The target is a hemerythrin-like metal-binding protein from Chromatiaceae. Its site is largely helical, with adjoining loops, and mixes nonpolar and charged side chains.

Target sequence: MTRLLAWHDEWSLNIDVLDAEHRGLIEHLADICHRFGPEASPRRSGDAYALIDALSDLGEAVREHFKREEELMQTVGYEDIAEHRTEHALLMAEYTDQLRRWRAEGIDVFDEEAQDNARDWILDHILGADRDFAKAFHEIEDHLPAPDHPHDVEERSRLNAARRYP

Starting design, an 84-residue minibinder: SDESREFFEQLSYDELMEEAAELKRRVWEEIDDGEDGEEFRRLYRRLIDAILAYLANGEDEESERESNAAYIEIAAFSMDYLAR

Backbone model:
Amino acid sequence: MTRLLAWHDEWSLNIDVLDAEHRGLIEHLADICHRFGPEASPRRSGDAYALIDALSDLGEAVREHFKREEELMQTVGYEDIAEHRTEHALLMAEYTDQLRRWRAEGIDVFDEEAQDNARDWILDHILGADRDFAKAFHEIEDHLPAPDHPHDVEERSRLNAARRYP
Amino acid sequence: SDESREFFEQLSYDELMEEAAELKRRVWEEIDDGEDGEEFRRLYRRLIDAILAYLANGEDEESERESNAAYIEIAAFSMDYLAR
């Protein structure tokens, strides 16, 4: 019923770099929805290029996010990394194909169905498999000493321990 | 050892990451709370911190050098440990 176009704190993985990227992707999608949705201000004939460019930029942001996510997974030896890489590749192929179709159609309105599908696509990925990874990542970190760098592992571990899962 | 570091210095980044992941996994399964375990966990902490900084800082040269060095150190330590 209610659509979530903004970051919610319960989506945090307690991994700062990934949370920042997830927030950025959600805000990026929300901006596209606002600028090009059915309720947006009237547009000129050039707006099809602008929408397609915005959707292409979102796809590249997601691709770069997947690359960084996979590097962190590799760093901790995440057991299911091969499955995640395959899923990422399939998702990017699907998006690239959809973008090609949108480009051929010359869409200039990002309608509610497309918005809903994109939102579900991003959130399902972030909130599903990424939570399993975050659990494995924090399990490793809980066995390690405090960092020598300004990154505050103790505060992150405290915040993670304080969270409740209903 | 210097020999182990030299071996890993010659690998591509992707090869280094793959080799380090395998060696770390094997050491993780055996390591205890002794001096070797303390050093292994210190190197692992260094690696995670380096990668998080590298990813957060847009792959700048300093973070890249530290990430590569951290990978080499834990891979070399792990190889030497498993060779005993």
């Amino acid at each position: 019923m209610t659509r979530l176009l903004a970051w919610h704190d319960e989506w945090s993985l307690n991994i700062d770099v990934l949370d920042a990227e997830h927030r950025g992707l959600i805000e990026h999608l929300a901006d596209i929805c606002h600028r090009f949705g059915p309720e947006a201000s009237p547009r000129r004939s050039g707006d099809a290029y602008a929408l397609i460019d915005a959707l292409s930029d979102l796809g590249e942001a997601v691709r770069e996010h997947f690359k960084r996510e996979e590097e962190l997974m590799q760093t901790v030896g995440y057991e299911d990394i091969a499955e995640h890489r395959t899923e990422h590749a399939l998702l990017m192929a699907e998006y690239t194909d959809q973008l090609r179709r949108w480009r051929a159609e010359g869409i200039d309105v990002f309608d509610e169905e497309a918005q809903d599908n994109a939102r579900d696509w991003i959130l399902d990925h972030i909130l599903g498999a990424d939570r399993d990874f975050a659990k494995a990542f924090h399990e490793i970190e809980d066995h390690l000493p405090a960092p020598d760098h300004p990154h505050d592992v103790e505060e992150r571990s405290r915040l993670n321990a304080a969270r409740r899962y209903p | 050892s210097d020999e182990s570091r030299e071996f890993f210095e010659q690998l591509s980044y992707d090869e280094l990451m793959e080799e380090a992941a395998e060696l770390k996994r094997r050491v993780w399964e055996e390591i205890d709370d002794g001096e070797d375990g303390e050093e292994f966990r210190r190197l692992y902490r260094r690696l995670i911190d380096a990668i998080l900084a590298y990813l957060a800082n847009g792959e700048d040269e300093e973070s890249e050098r530290e990430s590569n060095a951290a990978y080499i150190e834990i891979a070399a330590f792990s190889m030497d440990y498993l060779a005993r």

Every structure and binding outcome here is computed, not measured. Each variant swaps binder residues in the working design, the best so far, and is compared with it.

## Variant 1

Binder Leu47 rests on target Thr75, and Leu55 on target Arg68. Does binding rise after Leu47→Val and Leu55→Ala?

No, predicted binding falls sharply. Val47 keeps its contact, but Ala55 only grazes the target. The smaller side chains probably bury less surface.

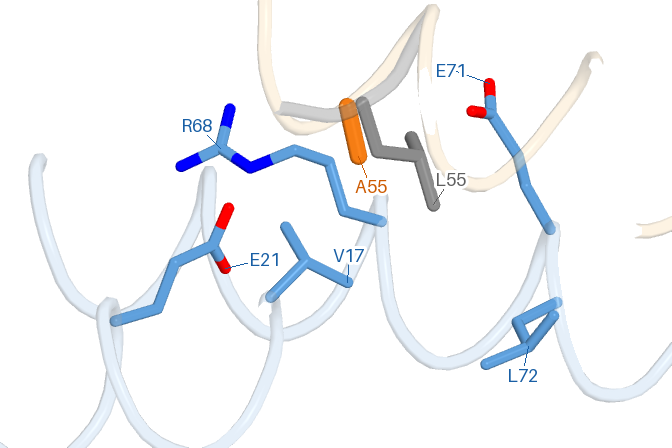
Leu55→Ala near target Val17, Glu21 and Arg68, with the old side chain gray, the new orange and target residues blue. Each close-up shows one of several predicted models, with close polar atoms joined by dashes; the text goes by what most predictions agree on, which may be fewer bonds.

## Variant 2

Binder Tyr54 brushes target Glu71, while Tyr71 hydrogen-bonds to target Thr75. Does binding survive Tyr54→Ala and Tyr71→Thr intact?

No, it is predicted to weaken greatly, with no reliable placement of the binder. Removing both rings may undermine its helix packing.

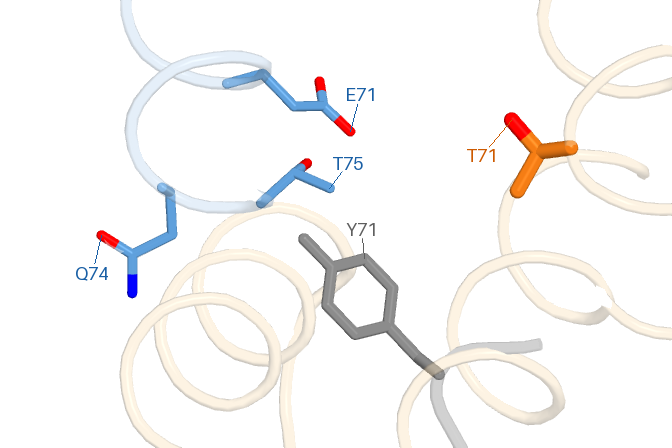
Tyr71→Thr overlaid on the earlier pose, near target Glu71, Gln74 and Thr75.

## Variant 3

Binder Arg45 forms a salt bridge with target Glu141 and a hydrogen bond to target Pro145's backbone; Ala56 skims target Val17. Do Arg45→Thr and Ala56→Arg help or harm?

They badly harm predicted binding, and no convincing complex emerges. Short, uncharged threonine cannot replace the salt bridge, which may contribute.

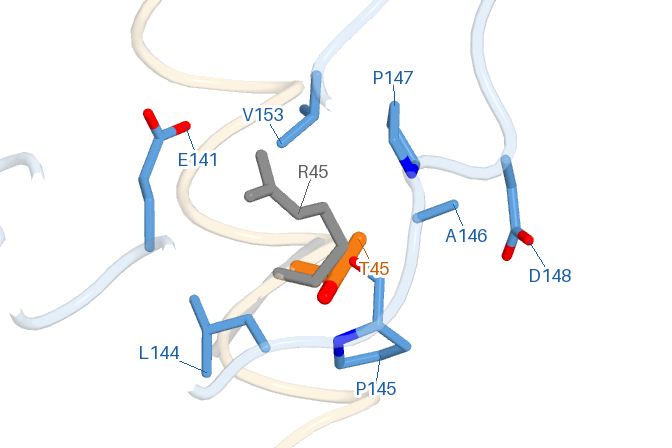
Arg45→Thr overlaid on the earlier pose, near target Glu141, Pro145 and Pro147.

## Variant 4

Binder Leu47 meets target Thr75, and Leu52 meets target Leu72 and His151. Would Leu47→Trp and Leu52→Met change binding?

Yes, modelled binding is much weaker. Trp47 keeps its partner, and Met52 touches target Val17 and Leu72. These contacts leave the drop unexplained.

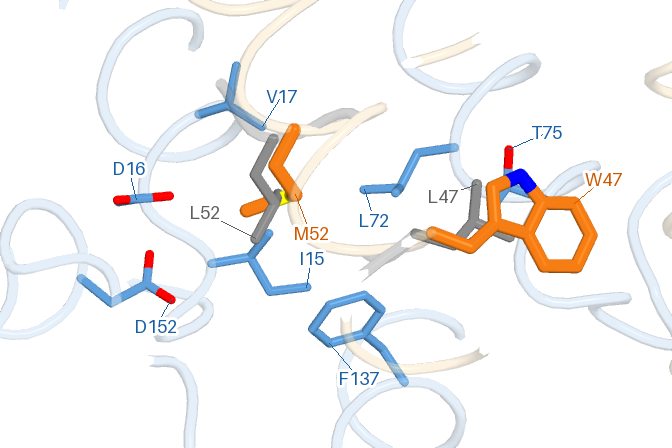
Leu47→Trp and Leu52→Met near target Val17, Leu72 and Thr75.

## Variant 5

Binder Glu18 grazes target Gln74, and Arg41 lies against target Leu144. How do Glu18→Asp and Arg41→Val affect recognition?

Predicted recognition suffers greatly. Asp18 hydrogen-bonds to target Gln74 and Val41 touches target Leu144 and Pro145, but binder Trp28 loses target Ile140. Disturbed packing may outweigh the gains.

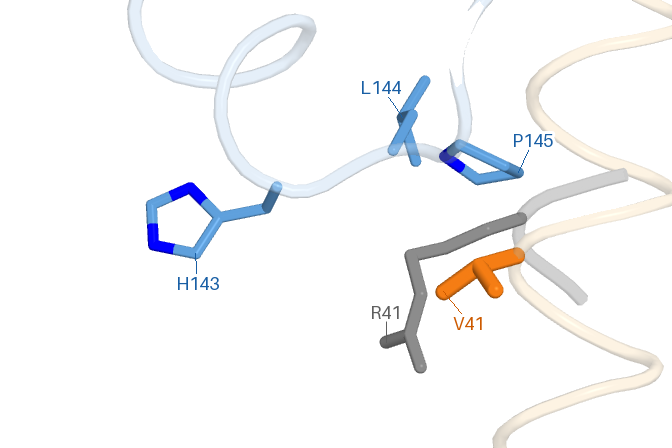
Arg41→Val near target His143, Leu144 and Pro145.

## Variant 6

Binder Tyr44 covers target Ile140 and Leu144, and Tyr71 hydrogen-bonds to target Thr75. Do Tyr44→Gly and Tyr71→Asp compromise recognition?

Yes, severely in the prediction, which finds no dependable binding arrangement. Glycine plausibly both uncovers the nonpolar patch and loosens the binder's third helix.

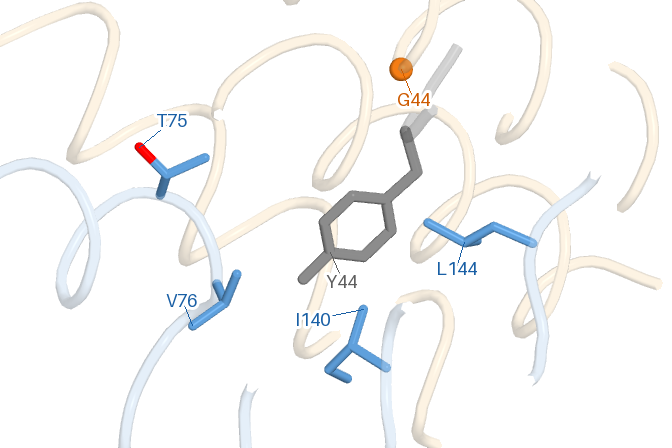
Tyr44→Gly overlaid on the earlier pose, near target Val76, Ile140 and Leu144.

## Variant 7

Binder Arg41 leans on target Leu144, while Tyr54 scarcely reaches target Glu71. Does binding rise after Arg41→Met and Tyr54→Trp?

No, computed binding falls. Met41 retains its contact and Trp54 sits more fully against target Glu71, so the contacts offer no clear cause.

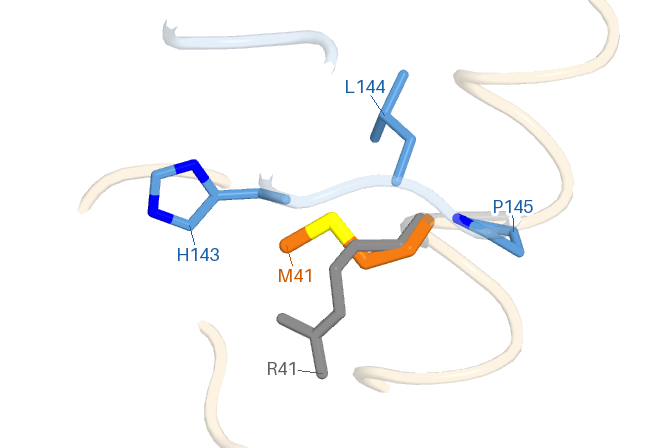
Arg41→Met near target His143, Leu144 and Pro145.

## Variant 8

Binder Leu47 touches target Thr75, and Ile48 nestles against target Val76 and Phe137. Does binding survive Leu47→Phe and Ile48→Ala intact?

No, predicted binding weakens drastically, and the binder's position becomes uncertain. Alanine likely leaves a hydrophobic gap, though phenylalanine may also crowd its neighbours.

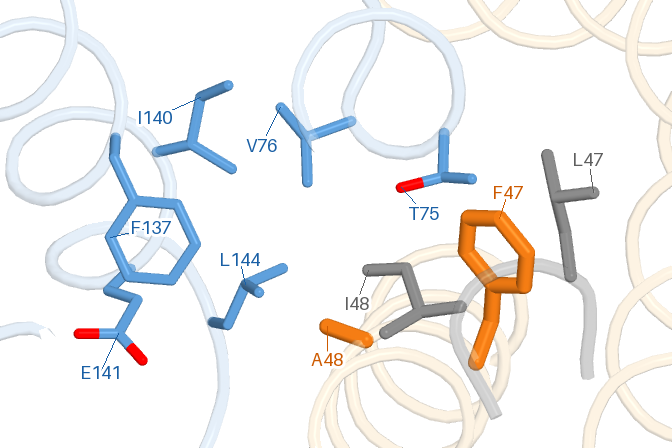
Leu47→Phe and Ile48→Ala near target Thr75, Val76 and Phe137.

## Variant 9

Binder Lys24, on the second helix, hydrogen-bonds to target Thr75's backbone; Tyr54 brushes target Glu71. Do Lys24→Leu and Tyr54→Val help or harm?

They greatly harm modelled binding. The binder shifts, Leu24 only skims target Thr75, and Val54 has no lasting contact. Leucine's side chain cannot donate the hydrogen bond, possibly removing an anchor.

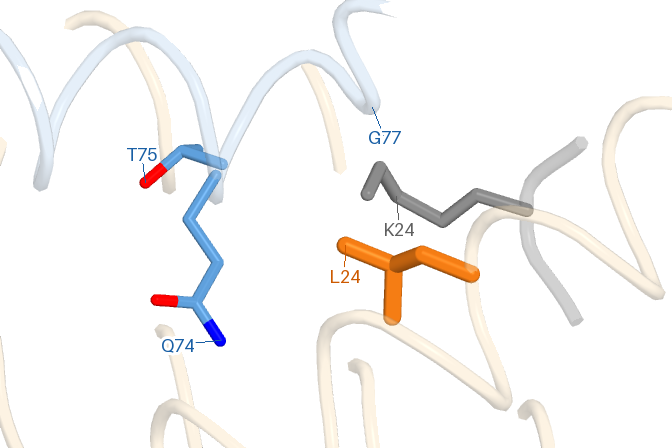
Lys24→Leu near target Gln74, Thr75 and Gly77.

## Variant 10

Binder Leu52 contacts target Leu72 and His151, and Ala56 grazes target Val17. Would Leu52→Ile and Ala56→Pro make the design bind differently?

Yes, it is expected to bind far more weakly. The binder moves, and neither new residue holds a target contact. Proline probably distorts the third helix.

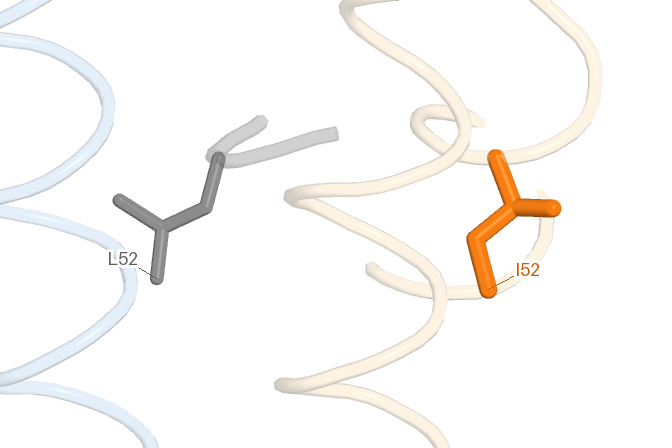
Leu52→Ile with the old binder overlaid on the variant's pose.

## Variant 11

Binder Trp28 lies across target Ile140 and His143, and Tyr71 hydrogen-bonds to target Thr75. What do Trp28→Ile and Tyr71→Thr do to recognition?

Computed recognition suffers. Neither replacement consistently touches the target, and isoleucine may lack the reach of tryptophan's broad ring.

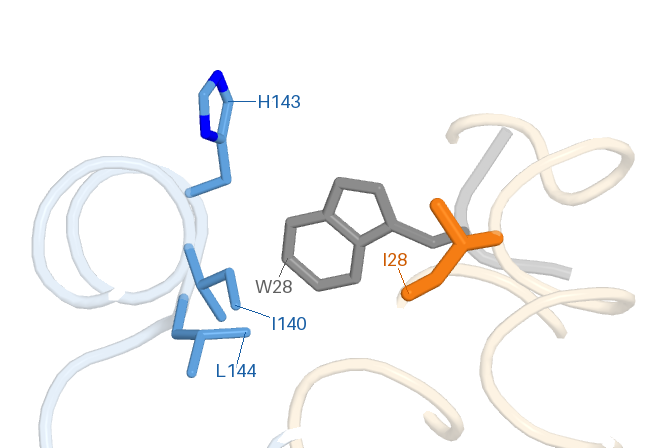
Trp28→Ile near target Ile140, His143 and Leu144.

## Variant 12

Binder Arg45 pairs with target Glu141 and hydrogen-bonds to target Pro145, while Ala56 skims target Val17. Do Arg45→Met and Ala56→Val compromise recognition?

Yes, predicted recognition is heavily compromised. Met45 rests on target Leu144, Pro145 and Pro147, and Val56 on target Val17. Nonpolar packing seems a poor substitute for arginine's polar links.

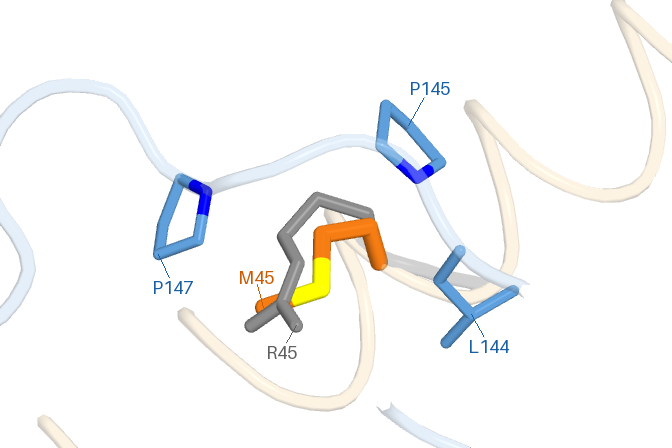
Arg45→Met near target Leu144, Pro145 and Pro147, with the old binder overlaid on the variant's pose.

## Variant 13

Binder Phe7, on the first helix, has no regular target contact; Tyr44 covers target Ile140 and Leu144. Does binding rise after Phe7→Tyr and Tyr44→Phe?

Yes, predicted binding rises, and both swaps enter the working design. Tyr7 stays off the interface, while Phe44 keeps both partners and adds target Val76. A ring without a hydroxyl may suit this nonpolar patch better, though neither swap is tested alone.

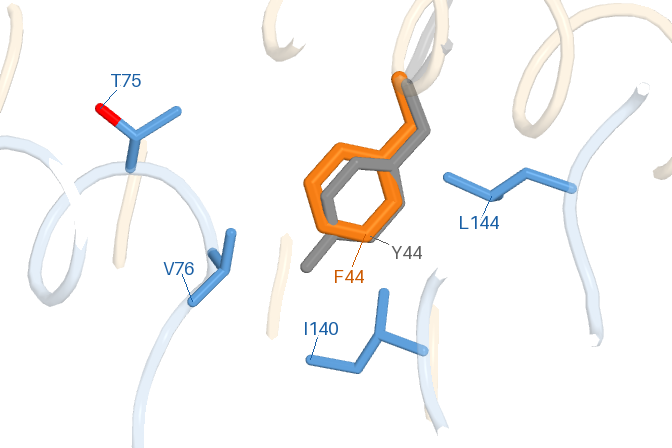
Tyr44→Phe near target Val76, Ile140 and Leu144.

## Variant 14

Binder Phe44 spans target Val76, Ile140 and Leu144, and Ile48 meets target Val76 and Phe137. Does binding survive Phe44→Met and Ile48→Trp intact?

No, modelled binding weakens sharply. Trp48 spreads widely and hydrogen-bonds to target Glu141, but Met44 retains only target Leu144. Moving the bulk one helical turn along may spoil the fit.

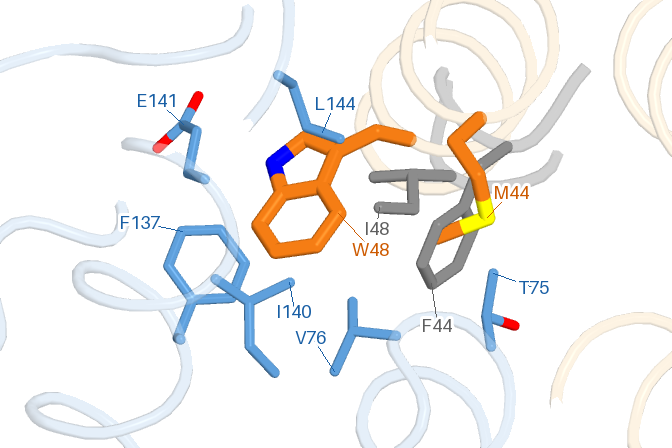
Phe44→Met and Ile48→Trp near target Val76, Phe137, Glu141 and Leu144.

## Variant 15

Binder Ile51 touches target Thr75, to which binder Tyr71 hydrogen-bonds. Do Ile51→His and Tyr71→Asn help or harm?

They help predicted binding, and both are kept. His51 contacts target Glu71, Leu72 and Thr75, while Asn71 has no steady target partner. The binder's second helix also gains contacts with target Gln74, Thr75 and Gly77. Histidine's polar ring may suit this mixed surface, but the two swaps' effects cannot be separated.

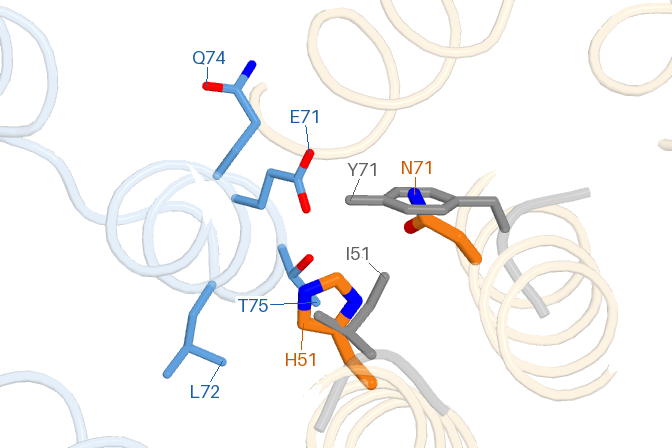
Ile51→His and Tyr71→Asn near target Glu71, Leu72 and Thr75.

## What the target wants

The best design overall carries Phe7→Tyr, Tyr44→Phe, Ile51→His and Tyr71→Asn.

Final sequence: SDESREYFEQLSYDELMEEAAELKRRVWEEIDDGEDGEEFRRLFRRLIDAHLAYLANGEDEESERESNAANIEIAAFSMDYLAR

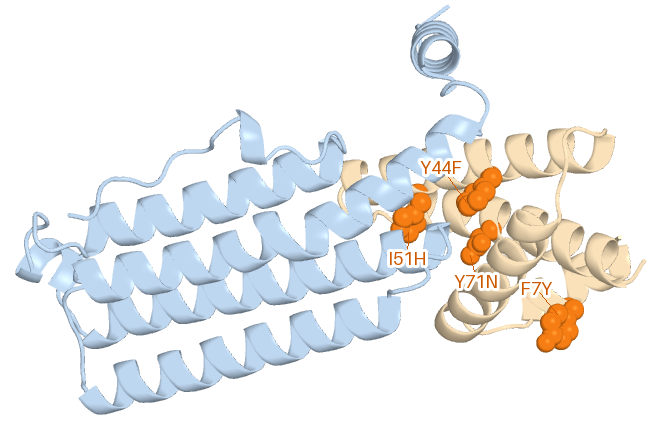
The final complex, with the target pale blue, the binder pale orange and side chains that differ from the start as orange spheres.

Because the swaps come in pairs, preferences at single positions are inferences. The predictions favor a nonpolar face on the binder's third helix: phenylalanine at 44 and isoleucine at 48 over target Val76, Phe137, Ile140 and Leu144, with leucines at 47, 52 and 55. Around it, they favor binder Arg45 for its charge pairing with target Glu141, His51 for the mixed surface near target Thr75, Lys24 as a hydrogen-bond donor, and Trp28 as a broad ring. The hydrogen bond from binder Tyr71 appears dispensable, at least alongside His51.

The predictions argue against shrinking the central nonpolar side chains, putting bulky rings at 47 or 48, replacing Arg41, Arg45 or Tyr54, and introducing glycine or proline into the third helix. Extra contacts alone do not ensure better predicted binding.